A nanobody against the divalent-cation tolerance protein CutA

The nanobody covers a surface of bacterial CutA where helices and strands flank a loop. Aliphatic side chains lie on the helical side, aromatic rings on the loop and strands, and glutamates are scattered throughout. All structures and binding outcomes here are computer predictions, based on how a model rates the interface, and none is measured.

Target sequence: MTGINIVLTTCPSTEVAESIARKLVDEKLAACVNIISSVQSIYKWKGEVCAESECLLLIKTSVDRTEELKRMICEIHPYELPEVVVLNSTDGLKEYFEWVNNSVKREV

Starting nanobody: EVQLQASGGGFVQPGGSLRLSCAASGATSSSHTAGWFRQAPGKEREFVSAILLRNPDVHYYADSVKGRFTISRDNSKNTVYLQMNSLRAEDTATYYCAWFGPMGWGERHGYWGQGTQVTVSS

Predicted complex (target, then binder):
């Protein structure tokens, strides 16, 4: 077990994505957030296939901070039902995972 | 159904101020976010500002308007405002308000007003 999760969420604009990313890092809920601009989201909505331009956030955090992270996303995300998907990591560079864990430790 | 009335546009000189209003009527309880977008002729519509309706302390701004524009809400009137200060020529556009449902800001996820013209020129 690595103890690290990657959390995915999508945002309607770069400005929202940057604001959420900064908040999560400032609150020590994420060690790092990658922002992927110009993601095309294709899905069916009310019987029609839609295409929207969005931003994807890849959020690196520890397993033990993941529940707080999800709650914060839901509190500040502009969607009431945002995409929030948690991926458990299975392997990776040990020193990088140690850095992630240390970056999101709660203060005593 | 939500019906939106946007108002407050006009002609103003650079450095001036305007206050836009977006009054919503109908079944507004299904909406999560209200916001302002703008479109200049020949350009794509762009995001300006948004506010969460159930948590108005959470708001967002496009980088081009931070520090100059302020979004706010009047719960008693079901109305969202955009205070625009220090206006510049590049702020000239038709401003649209929108009230969005639960899952997105695309045109199919919400209700849109007709727009109000803002012209910043000498």
């Amino acid at each position: 077990m690595t103890g690290i999760n990657i959390v995915l969420t999508t945002c309607p604009s770069t400005e929202v994505a940057e604001s959420i990313a900064r908040k999560l890092v400032d609150e020590k809920l994420a060690a790092c957030v990658n922002i992927i601009s110009s993601v095309q989201s294709i899905y069916k909505w009310k019987g029609e296939v839609c295409a929207e331009s969005e931003c994807l956030l890849l959020i690196k955090t520890s397993v033990d901070r993941t529940e707080e992270l999800k709650r914060m996303i839901c509190e500040i995300h502009p969607y009431e039902l945002p995409e929030v998907v948690v991926l458990n990591s299975t392997d990776g560079l040990k020193e990088y995972f140690e850095w992630v864990n240390n970056s999101v430790k709660r203060e005593v | 159904e939500v019906q939106l009335q946007a108002s407050g546009g006009g002609f103003v000189q650079p450095g001036g101020s305007l206050r836009l209003s977006c009054a919503a009527s109908g079944a507004t309880s299904s909406s999560h976010t209200a916001g302002w977008f703008r479109q200049a002729p020949g350009k794509e519509r762009e995001f300006v500002s948004a506010i969460l309706l159930r948590n108005p302390d959470v708001h967002y701004y496009a980088d081009s308007v931070k520090g100059r524009f302020t979004i706010s809400r009047d719960n008693s009137k079901n109305t969202v405002y955009l205070q625009m200060n220090s206006l510049r020529a590049e702020d000239t556009a038709t401003y649209y308000c929108a009230w969005f449902g639960p899952m997105g800001w695309g045109e199919r996820h919400g209700y849109w007003g007709q727009g109000t013209q803002v012209t910043v020129s000498s």

Numbering runs sequentially along each chain and follows no antibody scheme. The target's P78 to L81 loop meets binder residues H32 and T33 of CDR1 and P102, M103 and W105 of CDR3. CDR2 and the framework residues F47 and Y60 lie against the target's helices, while the binder's R108 and H109 reach its strands. Each mutant is compared with the reference, the best design so far.

With M to R at position 103, predicted affinity rises. The methionine lies against target W45 and L81; the arginine keeps W45, touches Y79 and forms a salt bridge with E54. Its long stem plausibly stands in for methionine while its charged tip suits the acidic surroundings. This mutant becomes the reference.

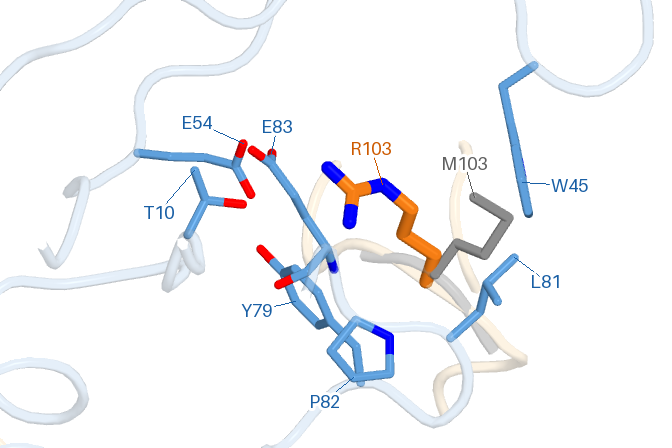
M to R at position 103 near W45, E54 and Y79, with the old side chain gray, the new one orange and these target residues blue. Only one of the repeated predictions is pictured each time, with dashes for its possible hydrogen bonds; a bond that most other predictions lack is treated as absent in the text.

The modelled interface improves with H to Y at position 32, in CDR1. Both rings rest on target P78, Y79 and E80, and the histidine's hydrogen bond to the H77 backbone is lost. The larger ring may cover the loop better, though the contacts alone do not explain the gain. The swap is carried forward.

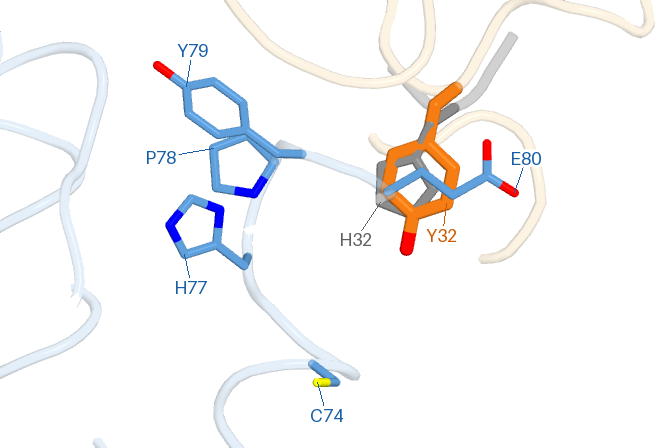
H to Y at position 32, beside target H77, P78, Y79 and E80.

G to P at position 106 lowers predicted affinity. The glycine grazes target E52, whereas the proline finds no stable partner, and binder R103 loses a hydrogen bond to the target's L81 backbone. Proline's restricted backbone may distort CDR3, and the reference keeps glycine.

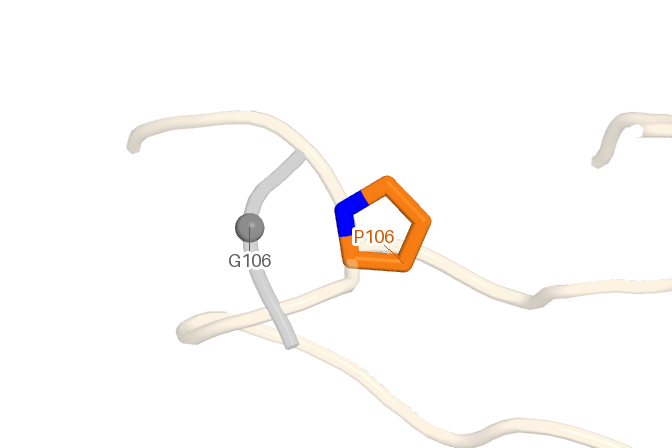
G to P at position 106, with the old binder overlaid on the new pose and no target residue near enough to draw.

Predicted affinity falls sharply with L to F at position 52, in CDR2. The leucine only brushes target E75 to P78, yet with phenylalanine the nanobody cannot be placed reliably. A light contact need not mean there is room for a ring.

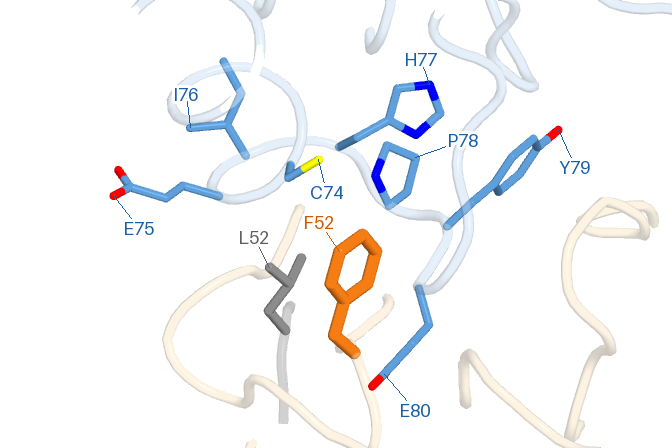
L to F at position 52, alongside target C74 to E80.

For L to E at position 52, predicted affinity is much lower. The binding geometry is again uncertain, so there are no new contacts to interpret. A carboxylate could be poorly suited to a site bordered by the target's acidic E75 and nonpolar I76.

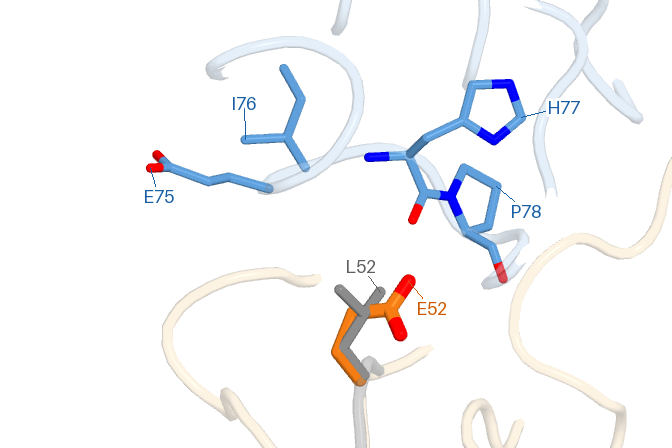
L to E at position 52, overlaid on the earlier design's pose beside target E75 to P78.

Swapping R to A at position 103 makes the modelled interface deteriorate. In the reference, arginine touches target W45 and Y79 and hydrogen bonds to the L81 backbone; alanine reaches only W45. Binder Y32 also loses its packing on the target loop, suggesting that the effects of shortening this side chain spread to CDR1.

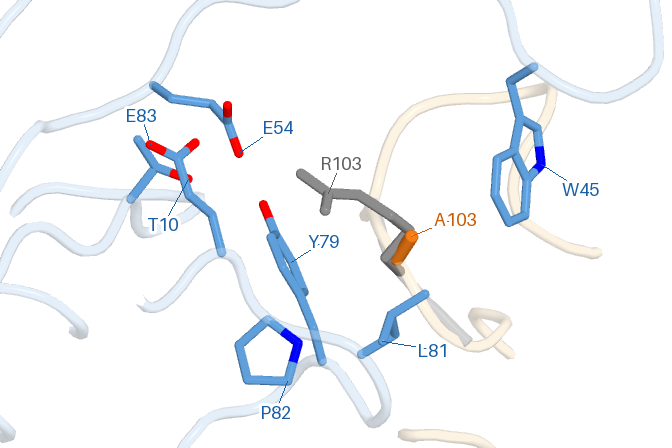
R to A at position 103, with target W45, E54, Y79 and L81.

G to T at position 104 brings a large fall in predicted affinity. The glycine skims target Y79. Threonine instead meets target W45, while binder P102 loses that ring and binder R103 loses target Y79. The branched side chain seems to make its contact at its neighbours' expense.

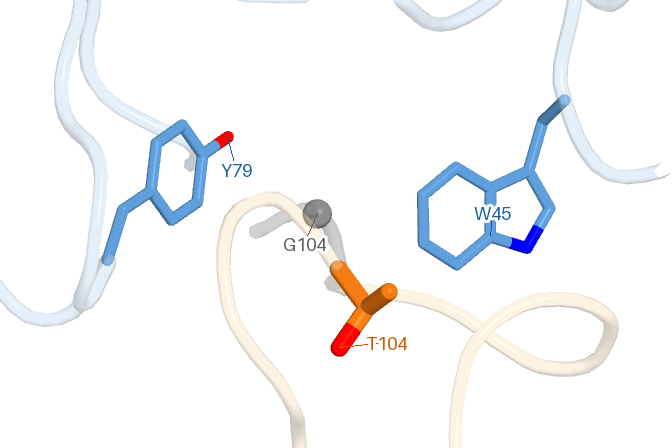
G to T at position 104, near target W45 and Y79.

The modelled interface deteriorates markedly with W to L at position 105. Tryptophan spans target P12, V16 and P78, and leucine retains only P12. Hydrophobic character alone appears insufficient on a patch that takes the breadth of an indole to cover.

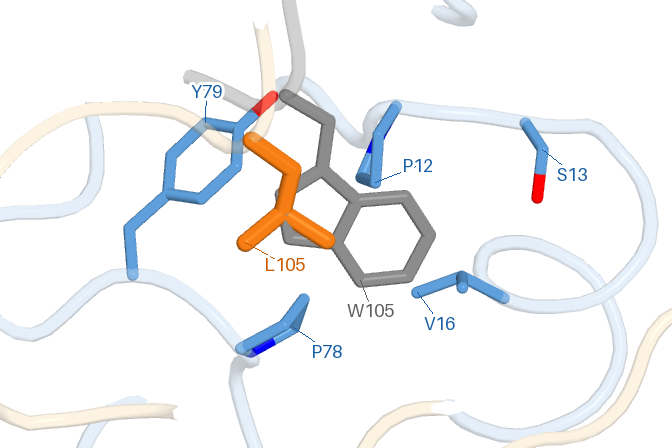
W to L at position 105, with target P12, V16, P78 and Y79.

With R to K at position 108, predicted affinity is lower. Lysine preserves the salt bridge to target E48 and adds contact with C50, so the local contacts do not account for the decline. The cost may lie elsewhere, as binder R103 loses its hydrogen bond to target L81 and binder H109 leaves target E52.

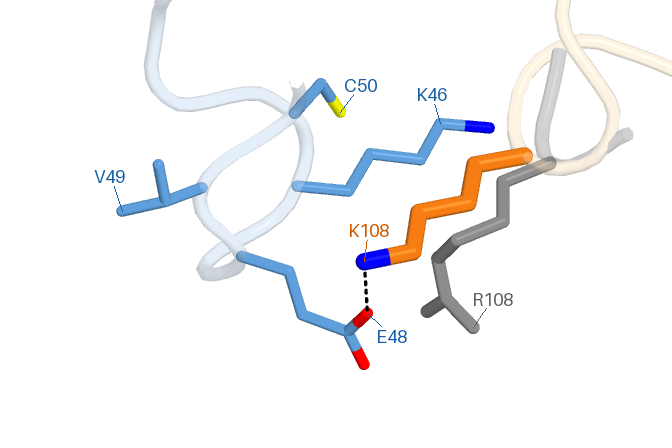
R to K at position 108, beside target E48, V49 and C50.

L to H at position 52 lowers predicted affinity greatly. Leucine's light touch on target E75 to P78 gives way to a complex too uncertain to read. As with phenylalanine, a rigid ring may fit badly here.

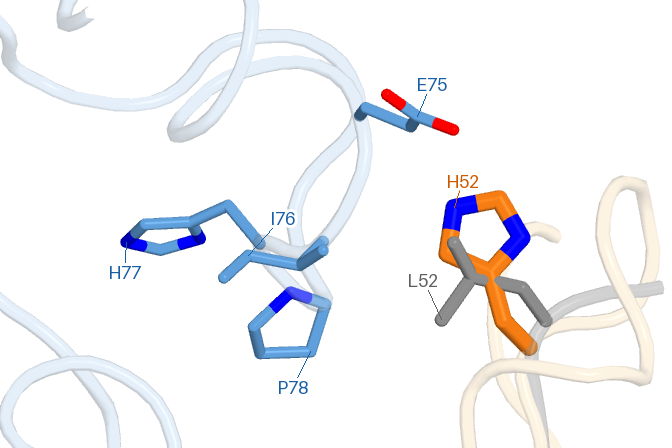
L to H at position 52, next to target E75 to P78.

Predicted affinity is far lower for G to R at position 104. Where glycine hardly meets the target, arginine lies against Y43 and Y79 and pairs with E54. However, binder P102 and R103 lose the same packing as in the threonine mutant. Both results suggest that CDR3 depends on glycine's small size or backbone freedom here, and that a new salt bridge cannot compensate.

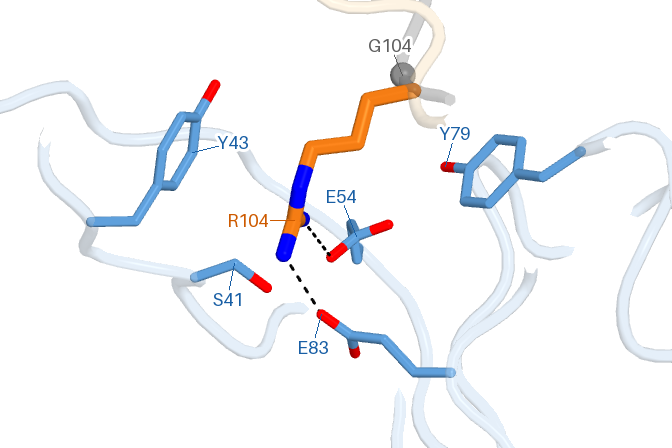
G to R at position 104, among target Y43, E54 and Y79.

After G to N at position 106, predicted affinity falls. Asparagine turns a glancing contact with target E52 into a hydrogen bond, but binder H109 loses that glutamate and binder R103 comes off target W45. Together with the proline result, this points to glycine helping the surrounding loop settle.

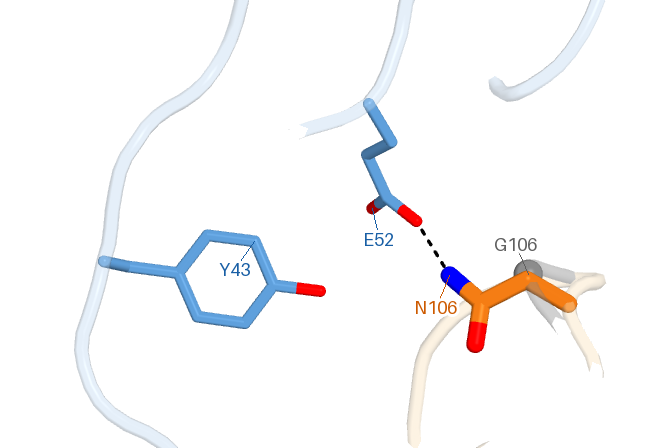
G to N at position 106, near target Y43 and E52.

R to M at position 103, which restores the starting residue, gives lower predicted affinity. Methionine sits against target W45 and L81 but cannot donate arginine's hydrogen bond to the L81 backbone. The preference for arginine therefore holds with Y32 in the binder.

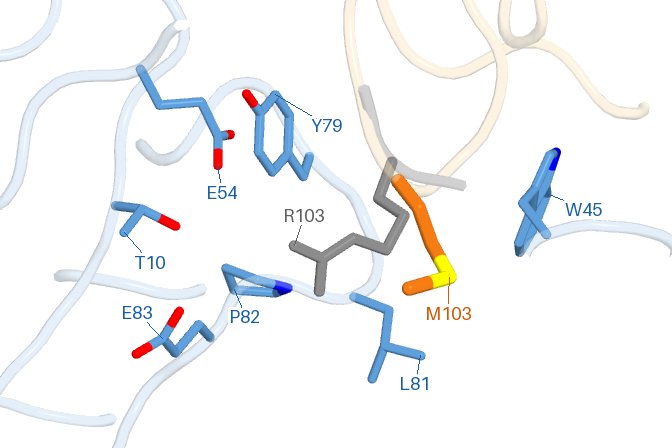
R to M at position 103, with target W45, E54, Y79 and L81.

With R to I at position 103, the modelled interface deteriorates. Isoleucine contacts target Y43, W45 and L81, but the hydrogen bond disappears and binder Y32 slips off target P78 and Y79. Alanine, methionine and isoleucine all lack a charged, hydrogen-donating tip, which is probably what sets arginine apart.

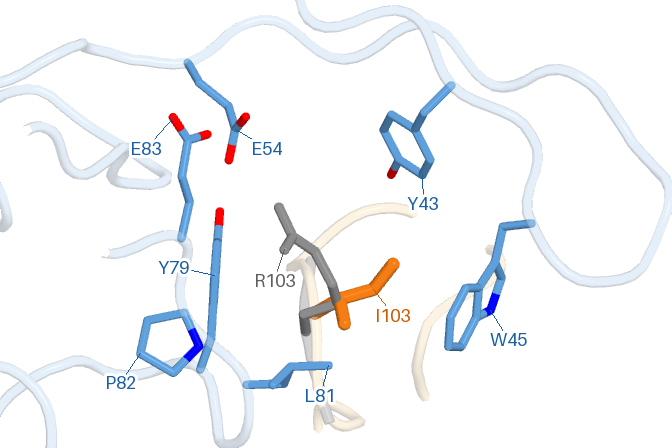
R to I at position 103, among target Y43, W45, E54 and L81.

Predicted affinity falls steeply with L to K at position 52. Lysine goes beyond leucine's faint contact and hydrogen bonds to the backbone of target C74, E75 and H77. Meanwhile binder Y32 loses target P78 and Y79. That disruption, plus the cost of stripping water from a charge, may outweigh the new bonds.

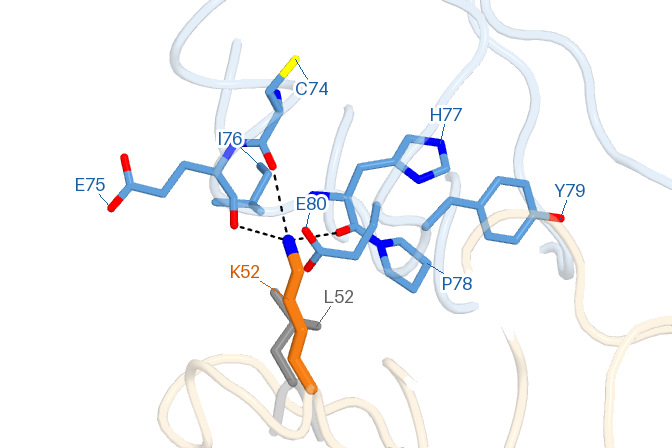
L to K at position 52, beside target C74, E75 and H77.

L to Y at position 52 leaves predicted affinity much lower. As with the other rings tried in place of leucine, no dependable arrangement of the complex emerges. Crowding near target E75 to P78 is possible, as is a change in the shape of CDR2.

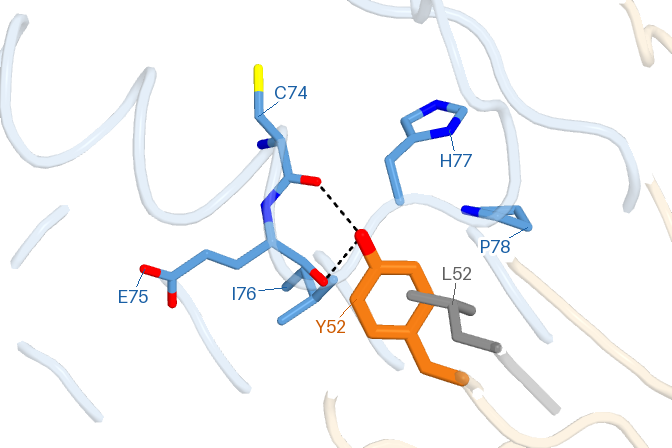
L to Y at position 52, alongside target C74 to P78.

For P to G at position 102, predicted affinity is higher. Glycine gives up proline's contact with target W45, keeps the main-chain pairing with E80 and L81, and adds a hydrogen bond from its backbone to E80. Binder L52 now settles on target I76 and P78, and binder R103 trades target Y79 and its L81 hydrogen bond for contact with Y43. A freer backbone may fit the target loop more closely. This mutant becomes the reference.

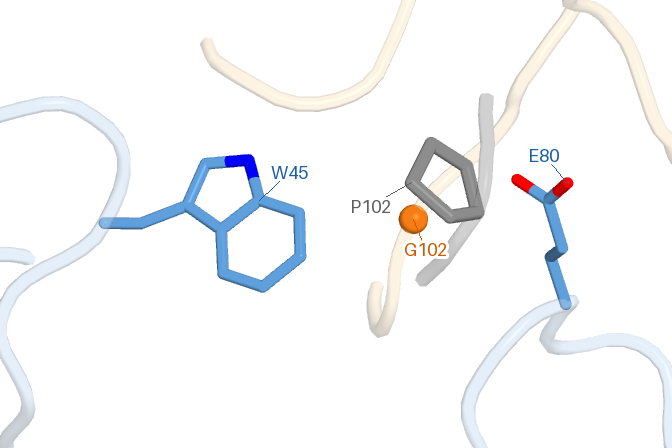
P to G at position 102, near target W45 and E80.

V to I at position 58, in CDR2, leaves predicted affinity essentially unchanged. Either side chain rests on target I76, and the extra carbon finds no new partner. Valine stays.

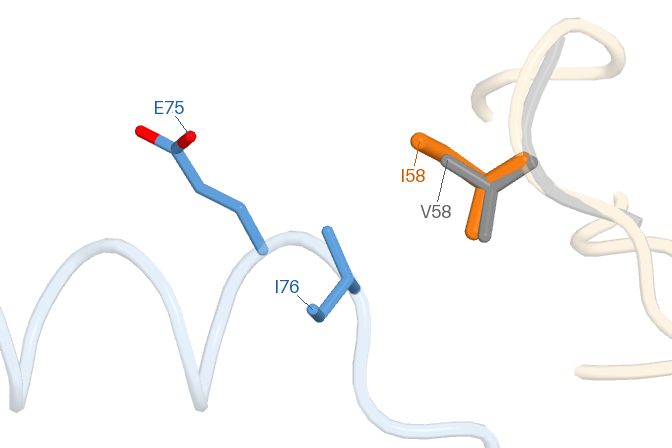
V to I at position 58, beside target E75 and I76.

Predicted affinity holds about level with R to N at position 108. In this reference, arginine touches target E48 and C50 without a salt bridge, and asparagine keeps only C50. The charge seems dispensable in this setting, but the swap brings no gain and is not kept.

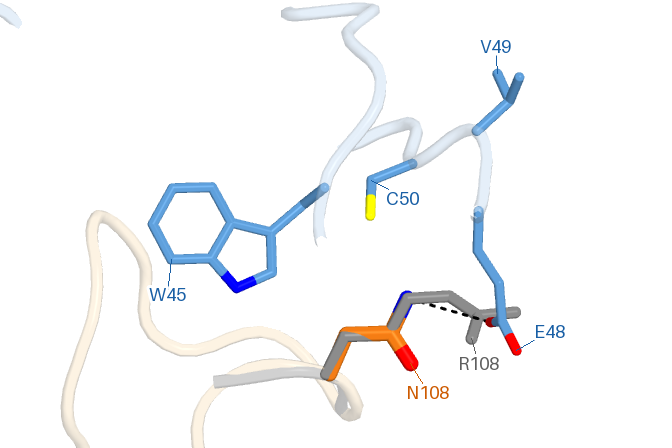
R to N at position 108, with target W45, E48 and C50.

The best design carries M to R at position 103, H to Y at position 32 and P to G at position 102. Its predicted affinity is far higher than that of the starting nanobody, and its interface is modelled with moderate confidence.

Final nanobody: EVQLQASGGGFVQPGGSLRLSCAASGATSSSYTAGWFRQAPGKEREFVSAILLRNPDVHYYADSVKGRFTISRDNSKNTVYLQMNSLRAEDTATYYCAWFGGRGWGERHGYWGQGTQVTVSS

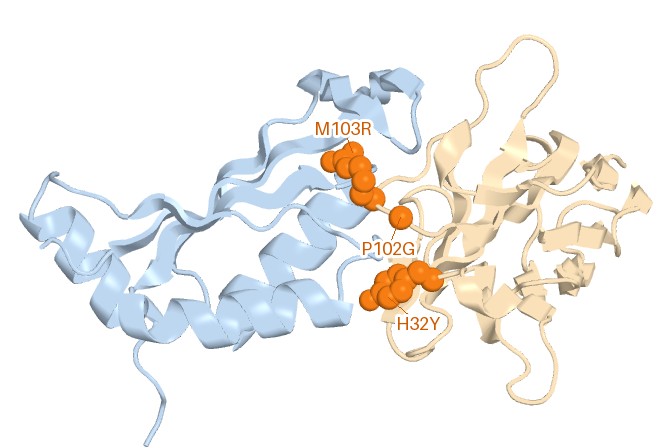
The final complex, with CutA pale blue, the nanobody pale orange and the side chains that differ from the start as orange spheres.

The predictions favor a binder that grips the target's P78 to L81 loop, with tyrosine at position 32 packing against it and glycine at 102 pairing with its backbone. Position 103 does best with arginine, which lies along target Y43, W45 and L81 and reaches E54, and position 105 with a broad tryptophan over the nonpolar patch at target P12, V16 and P78. Binder T33, F47, Y60 and H109 supply further contacts but are untested, while positions 58 and 108 show some tolerance, depending on the swap and its setting.

The predictions also favor keeping leucine at binder position 52, where rings and charges fare very poorly, and glycine at 104 and 106. The swaps to avoid include those that gain a hydrogen bond or salt bridge while dislodging other binder residues from the target's aromatic rings.